Researcher: The target is a CheW-like domain-containing protein from Pseudomonadota.

Target sequence: MKELYLIAVISGEKVVIPAEQVDSVVNVRESVPVPSAAPFIAGLFALRSRVLTLIDCQFFVTGEPADLTPGQPAIVVNIGGCHYGLLVDAVIDVVQSVVAPAPLPGQLPAGWSDIGRALLDFDGSTYLLIDPDYMVNPALRRAA

Starting minibinder: MTKEEILYIIREVVRMLVIPEEAKKKLFERMKKKFLDSDIETADELIKELAEFIEEFNEEYKNQ

Folding the sequences together gives this model.
């Protein structure tokens, strides 16, 4: 069983996302704030003929809005037919692992418990596996 | 842009707002009236216009 994972950085921590859930990675140069949007919505970004809803991943972990910078990377995912851009500090690499993710051994720190679902051991390091569905579907977050 | 694409974007933008449901219904109908038959050609133009429209709508709604 060989699976691909995207390695990214959220709030200074390396995480992984199953690559099969990722449509692309883009740099967000200009985003449009949306008045009255939920606090974890950073704004909108036009990608070709599509519109991405930008998710502030730092807000999930820290409760504080990220400082948006031009060219910040976003991981494009499709959740329930909607396109989202997960704003991250950096995108590091795509790696292939034959080891399946393992269950979390205990409770995660507050903030990470909303988005972390498993651990992946790769090349001597351990990464928190993030499930993008859990960021936008609050009901799923309770099931973790 | 097609009318279907514009309508889809309008619906999704309204869903993300934290405003009363009656306000969402008014906003959605006004956005359709303004943008569905518009000359807007790109998604980039549309999202800028939608954000401005929401800001104007919020000002009107707050002052009622």
């Amino acid at each position: 069983m060989k699976e691909l994972y995207l390695i990214a950085v959220i709030s200074g921590e390396k995480v992984v996302i199953p690559a099969e859930q990722v449509d692309s990675v883009v740099n967000v140069r200009e985003s449009v704030p949306v008045p009255s949007a939920a606090p974890f919505i950073a704004g909108l970004f036009a990608l070709r003929s599509r519109v991405l809803t930008l998710i502030d991943c730092q807000f999930f972990v820290t409760g504080e809005p990220a400082d948006l910078t031009p060219g910040q990377p976003a991981i494009v995912v499709n959740i329930g037919g909607c396109h989202y851009g997960l704003l991250v500090d950096a995108v590091i690499d795509v790696v292939q692992s034959v080891v399946a993710p393992a269950p979390l051994p205990g409770q995660l720190p507050a903030g990470w418990s909303d988005i972390g679902r498993a651990l992946l051991d790769f090349d001597g390091s351990t990464y928190l596996l993030i499930d993008p569905d859990y960021m936008v579907n609050p009901a799923l977050r309770r099931a973790a | 842009m097609t009318k279907e694409e514009i309508l889809y974007i309008i619906r999704e933008v309204v869903r993300m707002l934290v405003i009363p449901e009656e306000a969402k219904k008014k906003l959605f109908e006004r956005m359709k009236k303004k943008f569905l038959d518009s000359d807007i050609e790109t998604a980039d133009e549309l999202i800028k216009e939608l954000a401005e429209f929401i800001e104007e709508f919020n000002e009107e709604y707050k002052n009622q």

Modeller: All structures and outcomes here are computed predictions, judged at the interface, rather than measurements.

Researcher: The first trial changes the binder by p.Met16Ser. What happens?

Modeller: Met16, in helix 1, lies against target Val34, Ala37, Leu44 and Thr53, with a backbone hydrogen bond to Ala38. The substitution is predicted to weaken binding. Serine keeps only target Thr53, probably being too short and polar for this largely hydrophobic patch.

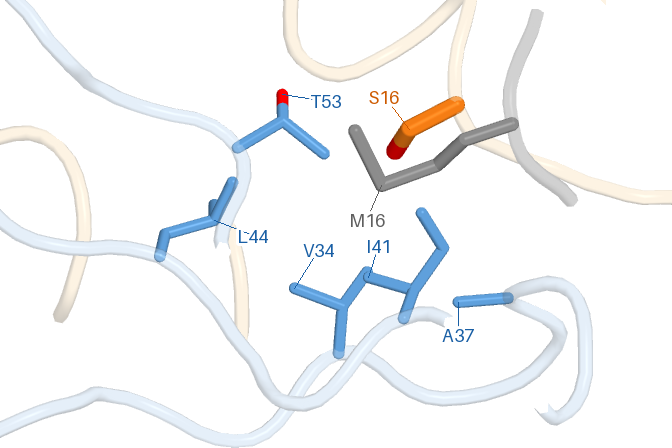
p.Met16Ser, old side chain gray and new orange, with target Val34, Leu44 and Thr53 in blue. In every panel, a dashed line is a polar contact in that particular model; the text goes by what most predictions agree on, which may be fewer bonds.

Researcher: And p.Val13Leu + p.Ile54Phe?

Modeller: Val13 in helix 1 grazes target Leu44; Ile54 in helix 3 rests on target Pro35. The pair comes out far behind in the prediction. Leucine presses on target Leu44 and phenylalanine adds Val34, while binder Met16 loses both, suggesting crowding.

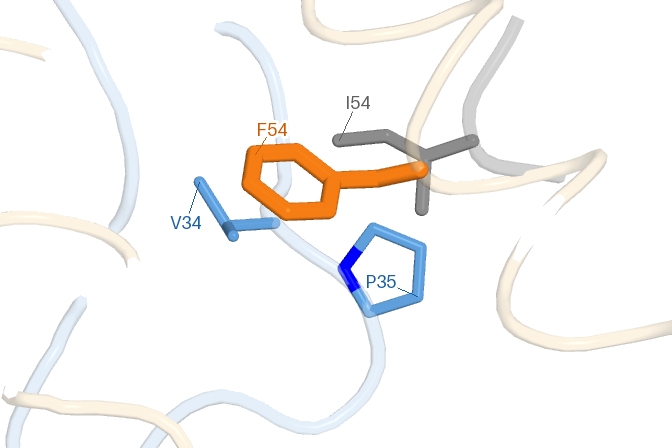
p.Ile54Phe beside target Val34 and Pro35.

Researcher: What about p.Ala43Asp?

Modeller: Ala43, in helix 3, sits against target Ser49. The variant is less likely to bind, by the model. Aspartate only skims that target loop, forming no salt bridge with Arg48 or Arg50, so its charge may go uncompensated.

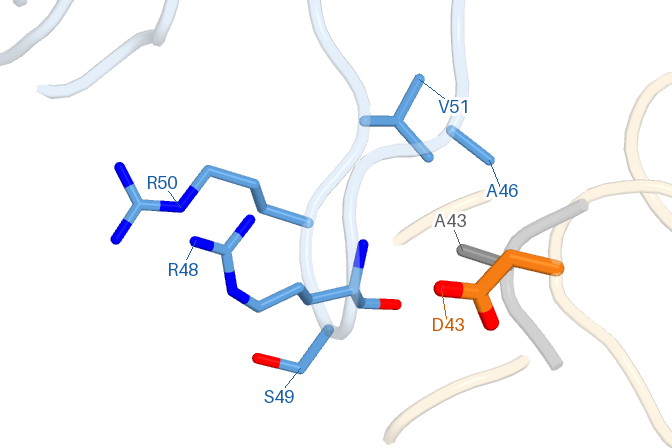
p.Ala43Asp near target Arg48, Ser49 and Arg50.

Researcher: And p.Ala43Leu + p.Ala51Leu?

Modeller: Ala43 meets target Ser49, while Ala51, also in helix 3, brushes target Val32, Pro33 and Pro35. Predicted binding weakens greatly. The binder cannot be placed reliably; perhaps one or both sites lack room.

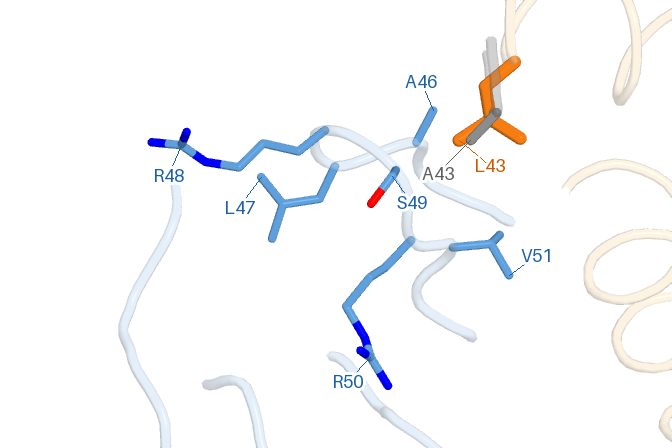
p.Ala43Leu near target Ala46, Ser49 and Val51.

Researcher: How does p.Leu17His fare?

Modeller: Leu17, in the loop after helix 1, lightly touches target Val34 through Ala37. Histidine comes out behind in the prediction. It settles on target Ser36, but binder Ile54 slips off target Pro35, possibly a costly shift.

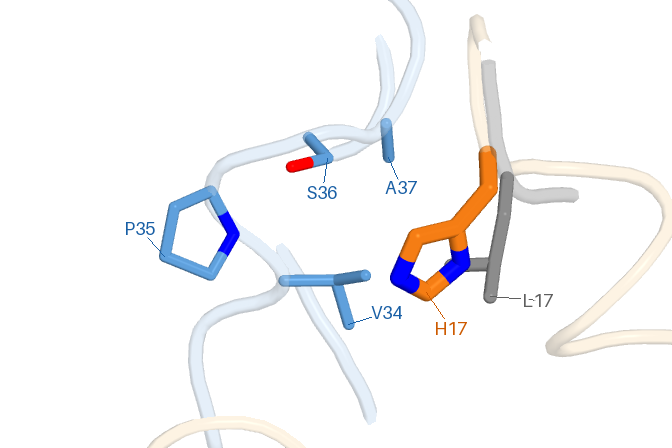
p.Leu17His alongside target Val34 through Ala37.

Researcher: And p.Leu17Phe + p.Val18Ser?

Modeller: Leu17 skims that same stretch; Val18 contacts target Ala38 and forms a backbone hydrogen bond with target Ser36. By the model, binding becomes far less likely. No dependable arrangement emerges, so the contacts offer no explanation.

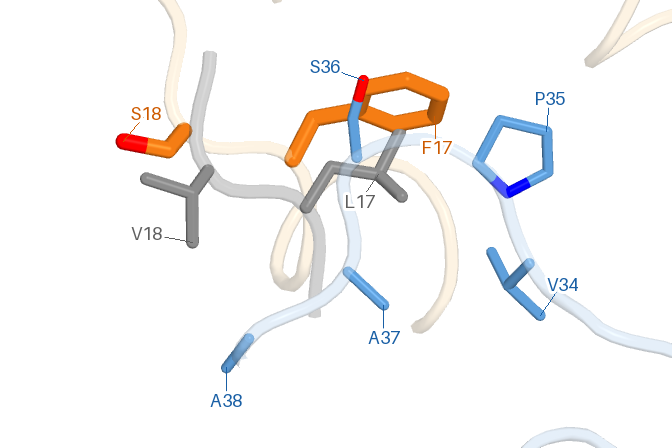
p.Leu17Phe + p.Val18Ser overlaid on the earlier pose, near target Ser36 and Ala38.

Researcher: What does p.Lys48Asn do?

Modeller: Lys48, in helix 3, just reaches target Val32. Predicted binding is essentially unchanged, so the starting design remains the current lead. Asparagine touches equally lightly, suggesting a peripheral position.

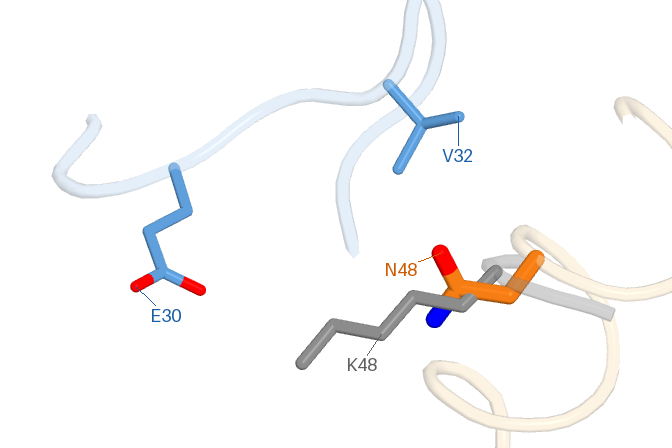
p.Lys48Asn near target Glu30 and Val32.

Researcher: And p.Ala43Glu + p.Ala51Ile?

Modeller: Ala43 rests on target Ser49, and Ala51 grazes target Val32, Pro33 and Pro35. Together the substitutions are predicted to weaken binding. Glutamate contacts target Ser49 and Val51; isoleucine contacts target Val32, Val34 and Pro35. The added contact may not repay the bulk or charge.

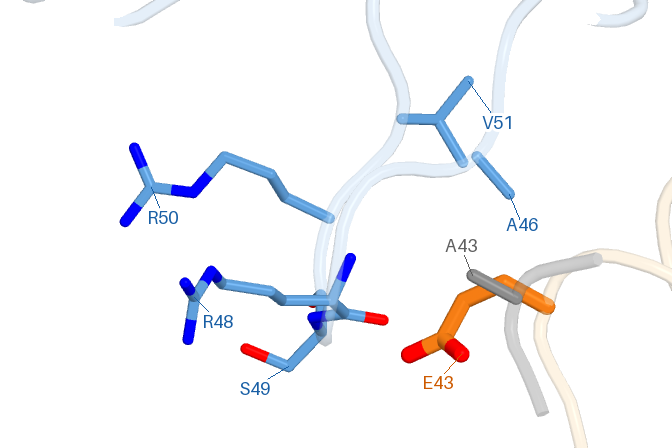
p.Ala43Glu beside target Ser49 and Val51.

Researcher: What about p.Ile19Trp + p.Asp44Leu?

Modeller: Loop residue Ile19 brushes target Ser36; Asp44 in helix 3 brushes target Ala46. This variant falls far behind in the prediction. Tryptophan hydrogen-bonds to target Ser36, which loses its bond to binder Asn58, and leucine meets the target's charged Glu30. Either change could be costly.

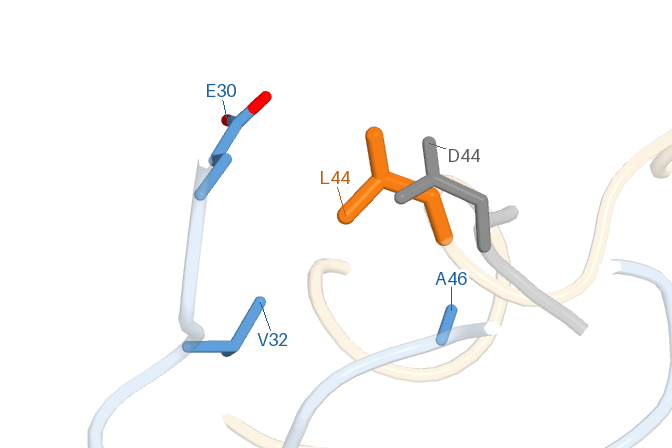
p.Asp44Leu near target Glu30, Val32 and Ala46.

Researcher: And p.Ala43Tyr + p.Ile47Leu?

Modeller: Ala43 touches target Ser49, while Ile47 in helix 3 nestles among target Val32, Leu44, Phe45, Ala46 and Val51. The model makes binding much less likely. Placement becomes uncertain; tyrosine's bulk or leucine's different branching might be responsible.

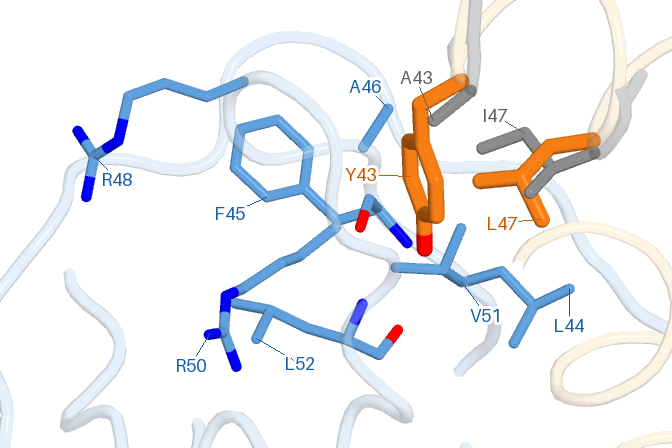
p.Ala43Tyr + p.Ile47Leu overlaid on the earlier pose, near target Leu44, Ala46 and Val51.

Researcher: How about p.Ile19Tyr?

Modeller: Ile19 has only glancing contact with target Ser36. Tyrosine is predicted to weaken binding. It lies against that serine and hydrogen-bonds to it, so its own contacts don't explain the loss.

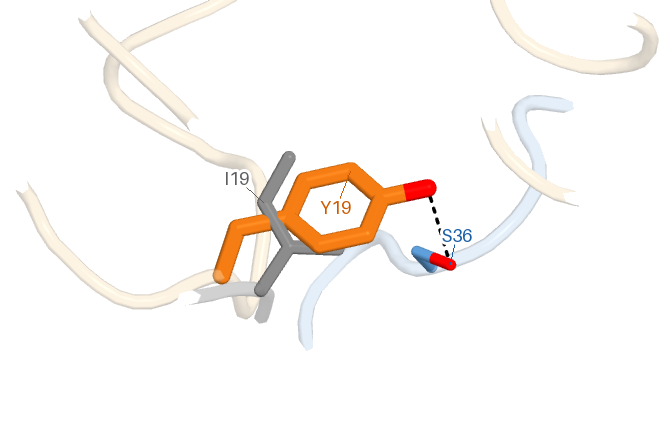
p.Ile19Tyr beside target Ser36.

Researcher: And p.Ile47Met?

Modeller: Ile47 occupies the target's hydrophobic patch around Val32, Leu44 and Val51. Methionine comes out ahead in the prediction, and this variant becomes the current lead. It keeps isoleucine's partners and reaches target Glu30, while binder Glu12 gains a hydrogen bond to target Tyr84. A longer, flexible, unbranched chain probably fits the patch better.

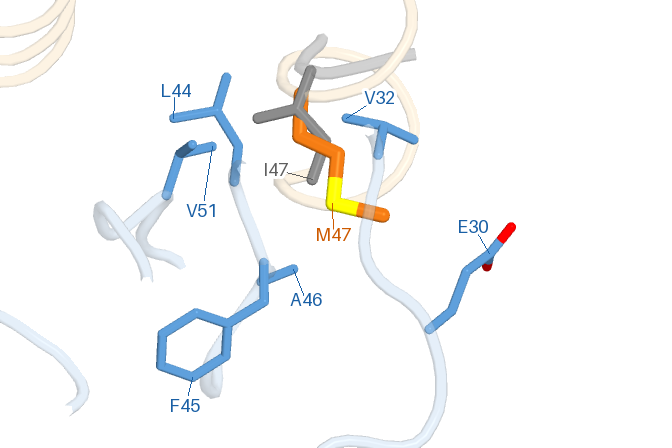
p.Ile47Met among target Glu30, Val32, Leu44 and Val51.

Researcher: What does p.Glu55Phe do?

Modeller: In the current lead, Glu55 of helix 3 leans on target Pro35. The prediction stays about level, and the substitution is not kept. Phenylalanine meets the same proline, apparently adding nothing useful.

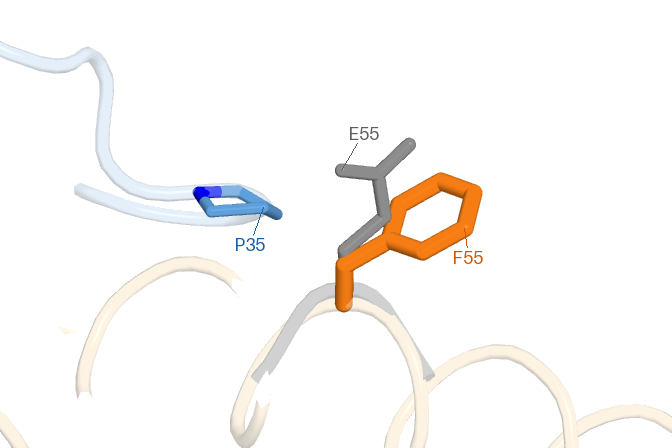
p.Glu55Phe beside target Pro35.

Researcher: And p.Tyr8Val + p.Ala51Ser?

Modeller: Tyr8 in helix 1 now rests on target Cys82, and Ala51 on target Val32. The pair is predicted to strengthen binding and joins p.Ile47Met in the current lead. Valine only grazes target Gly81 and Cys82; serine keeps target Val32 and hydrogen-bonds to the backbone of Pro33. Gaining that bond with little bulk may help, though neither substitution is tested alone.

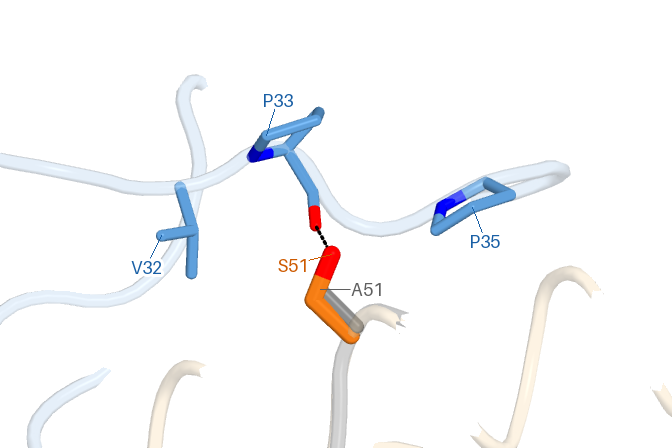
p.Ala51Ser beside target Val32, Pro33 and Pro35.

Researcher: What about p.Glu12Leu + p.Met47Trp?

Modeller: Glu12, in helix 1, contacts target Cys82 and hydrogen-bonds to Tyr84; binder Met47 fills the hydrophobic patch. This design is far less likely to bind, by the model. It finds no trustworthy placement. Leucine's side chain cannot make that bond, and tryptophan may be oversized.

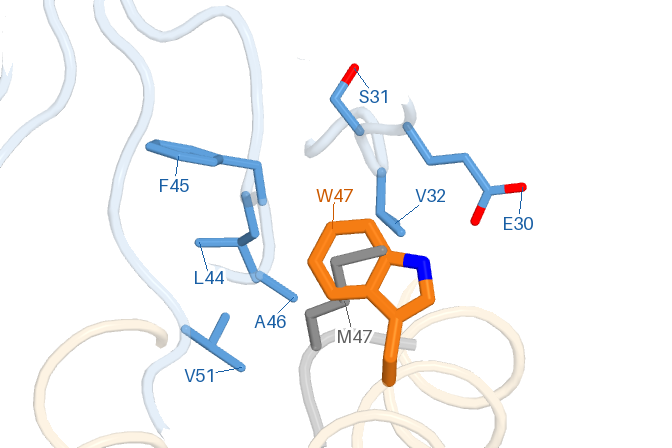
p.Met47Trp among target Val32, Leu44, Phe45 and Val51.

Researcher: And p.Ser51Met + p.Glu55Tyr?

Modeller: Ser51 touches target Val32 and bonds to Pro33, while binder Glu55 now skims target Pro35. The prediction puts this pair far behind. Methionine reaches target Val32, Val34 and Leu44 without the hydrogen bond, and tyrosine stays marginal. Since phenylalanine is tolerated at binder position 55, methionine seems the likelier cause.

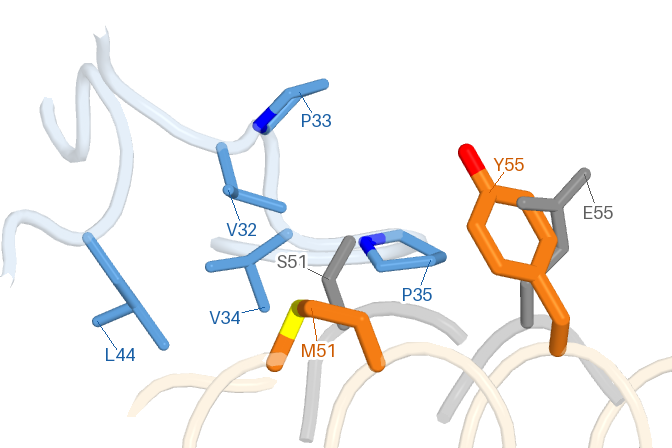
p.Ser51Met + p.Glu55Tyr near target Val32, Pro33 and Pro35.

Researcher: How does p.Ile9Val fare?

Modeller: Ile9, in helix 1, lies against target Val51. Predicted binding weakens. Valine keeps that contact, but binder Met1, Ala43 and Met47 lose target Arg50, Ala46 and Glu30 respectively, so the shorter chain may change how the helices sit.

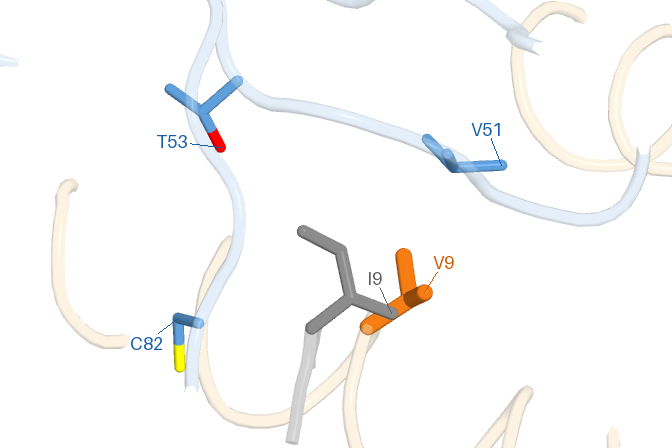
p.Ile9Val near target Val51, Thr53 and Cys82.

Researcher: And p.Val14Ile?

Modeller: Val14, in helix 1, has no consistent target contact. Binding is about equally likely by the model, and the current lead stands. Isoleucine also stays clear of the target, probably explaining the indifference.

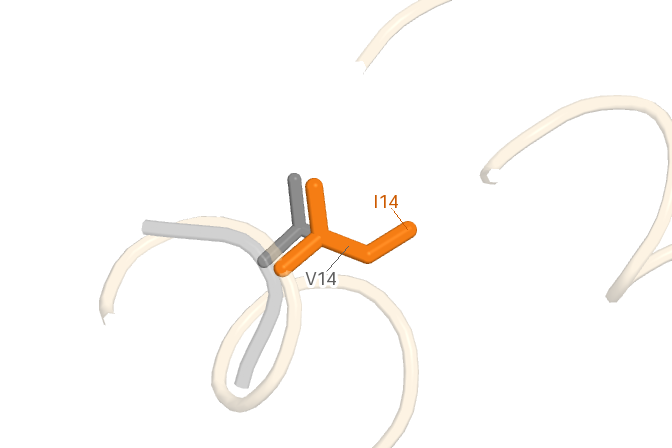
p.Val14Ile, with no target residue close enough to draw.

Researcher: What about p.Val18Glu + p.Asn58Ala?

Modeller: Val18 touches target Ala38, and both its backbone and Asn58 in binder helix 3 hydrogen-bond to target Ser36. Predicted binding hardly moves, so neither substitution is kept. Glutamate preserves valine's contacts, plausibly because a backbone bond needs no particular side chain. Alanine loses asparagine's bond, which appears dispensable here.

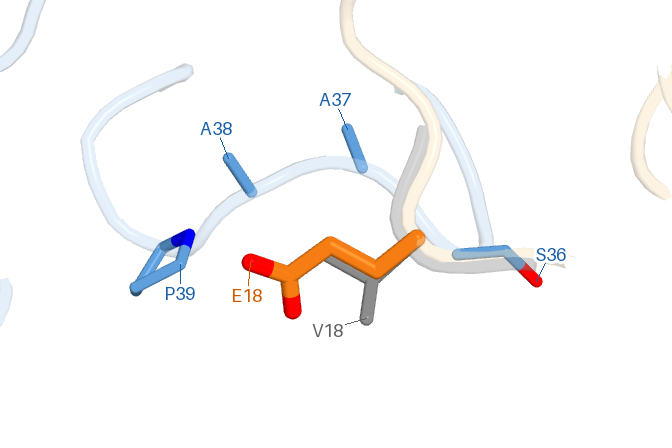
p.Val18Glu beside target Ser36 and Ala38.

Researcher: Which design is best overall?

Modeller: The one carrying p.Tyr8Val + p.Ile47Met + p.Ala51Ser, which comes out far ahead of the start in the prediction, with a confidently modelled interface.

Final sequence: MTKEEILVIIREVVRMLVIPEEAKKKLFERMKKKFLDSDIETADELMKELSEFIEEFNEEYKNQ

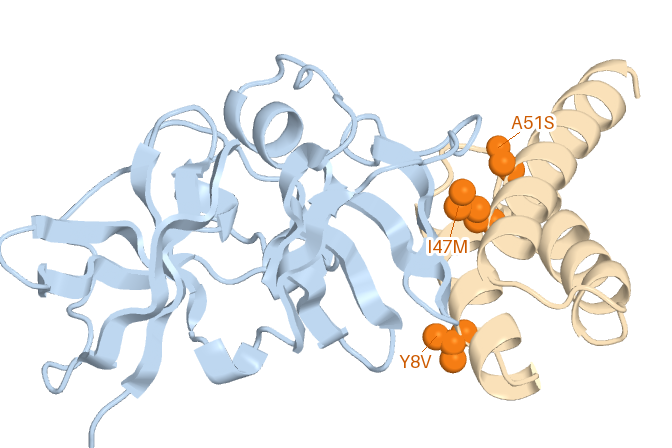
The final complex, target pale blue and binder pale orange, with substituted side chains as orange spheres.

Researcher: What does this target want from a binder?

Modeller: The predictions favor hydrophobic side chains of well-matched size: binder Met47 in the patch around target Val32, Leu44 and Val51, binder Met16 against target Ile41 and Val136, and isoleucine over valine at binder position 9. Around them, the favored design hydrogen-bonds through Ser51, Glu12 and the backbone of residue 18 to target Pro33, Tyr84 and Ser36 respectively, though no trial isolates those bonds.

They also favor keeping binder positions 43 and 51 small, and 43 uncharged, with much of that evidence coming from paired substitutions. Aromatic rings at binder positions 17 and 19 are best avoided, and possibly at 47 and 54. Positions 14, 48 and 55 tolerate the single changes tried. Extra contact alone is a poor guide, since several larger side chains touch more of the target in designs predicted to bind less well.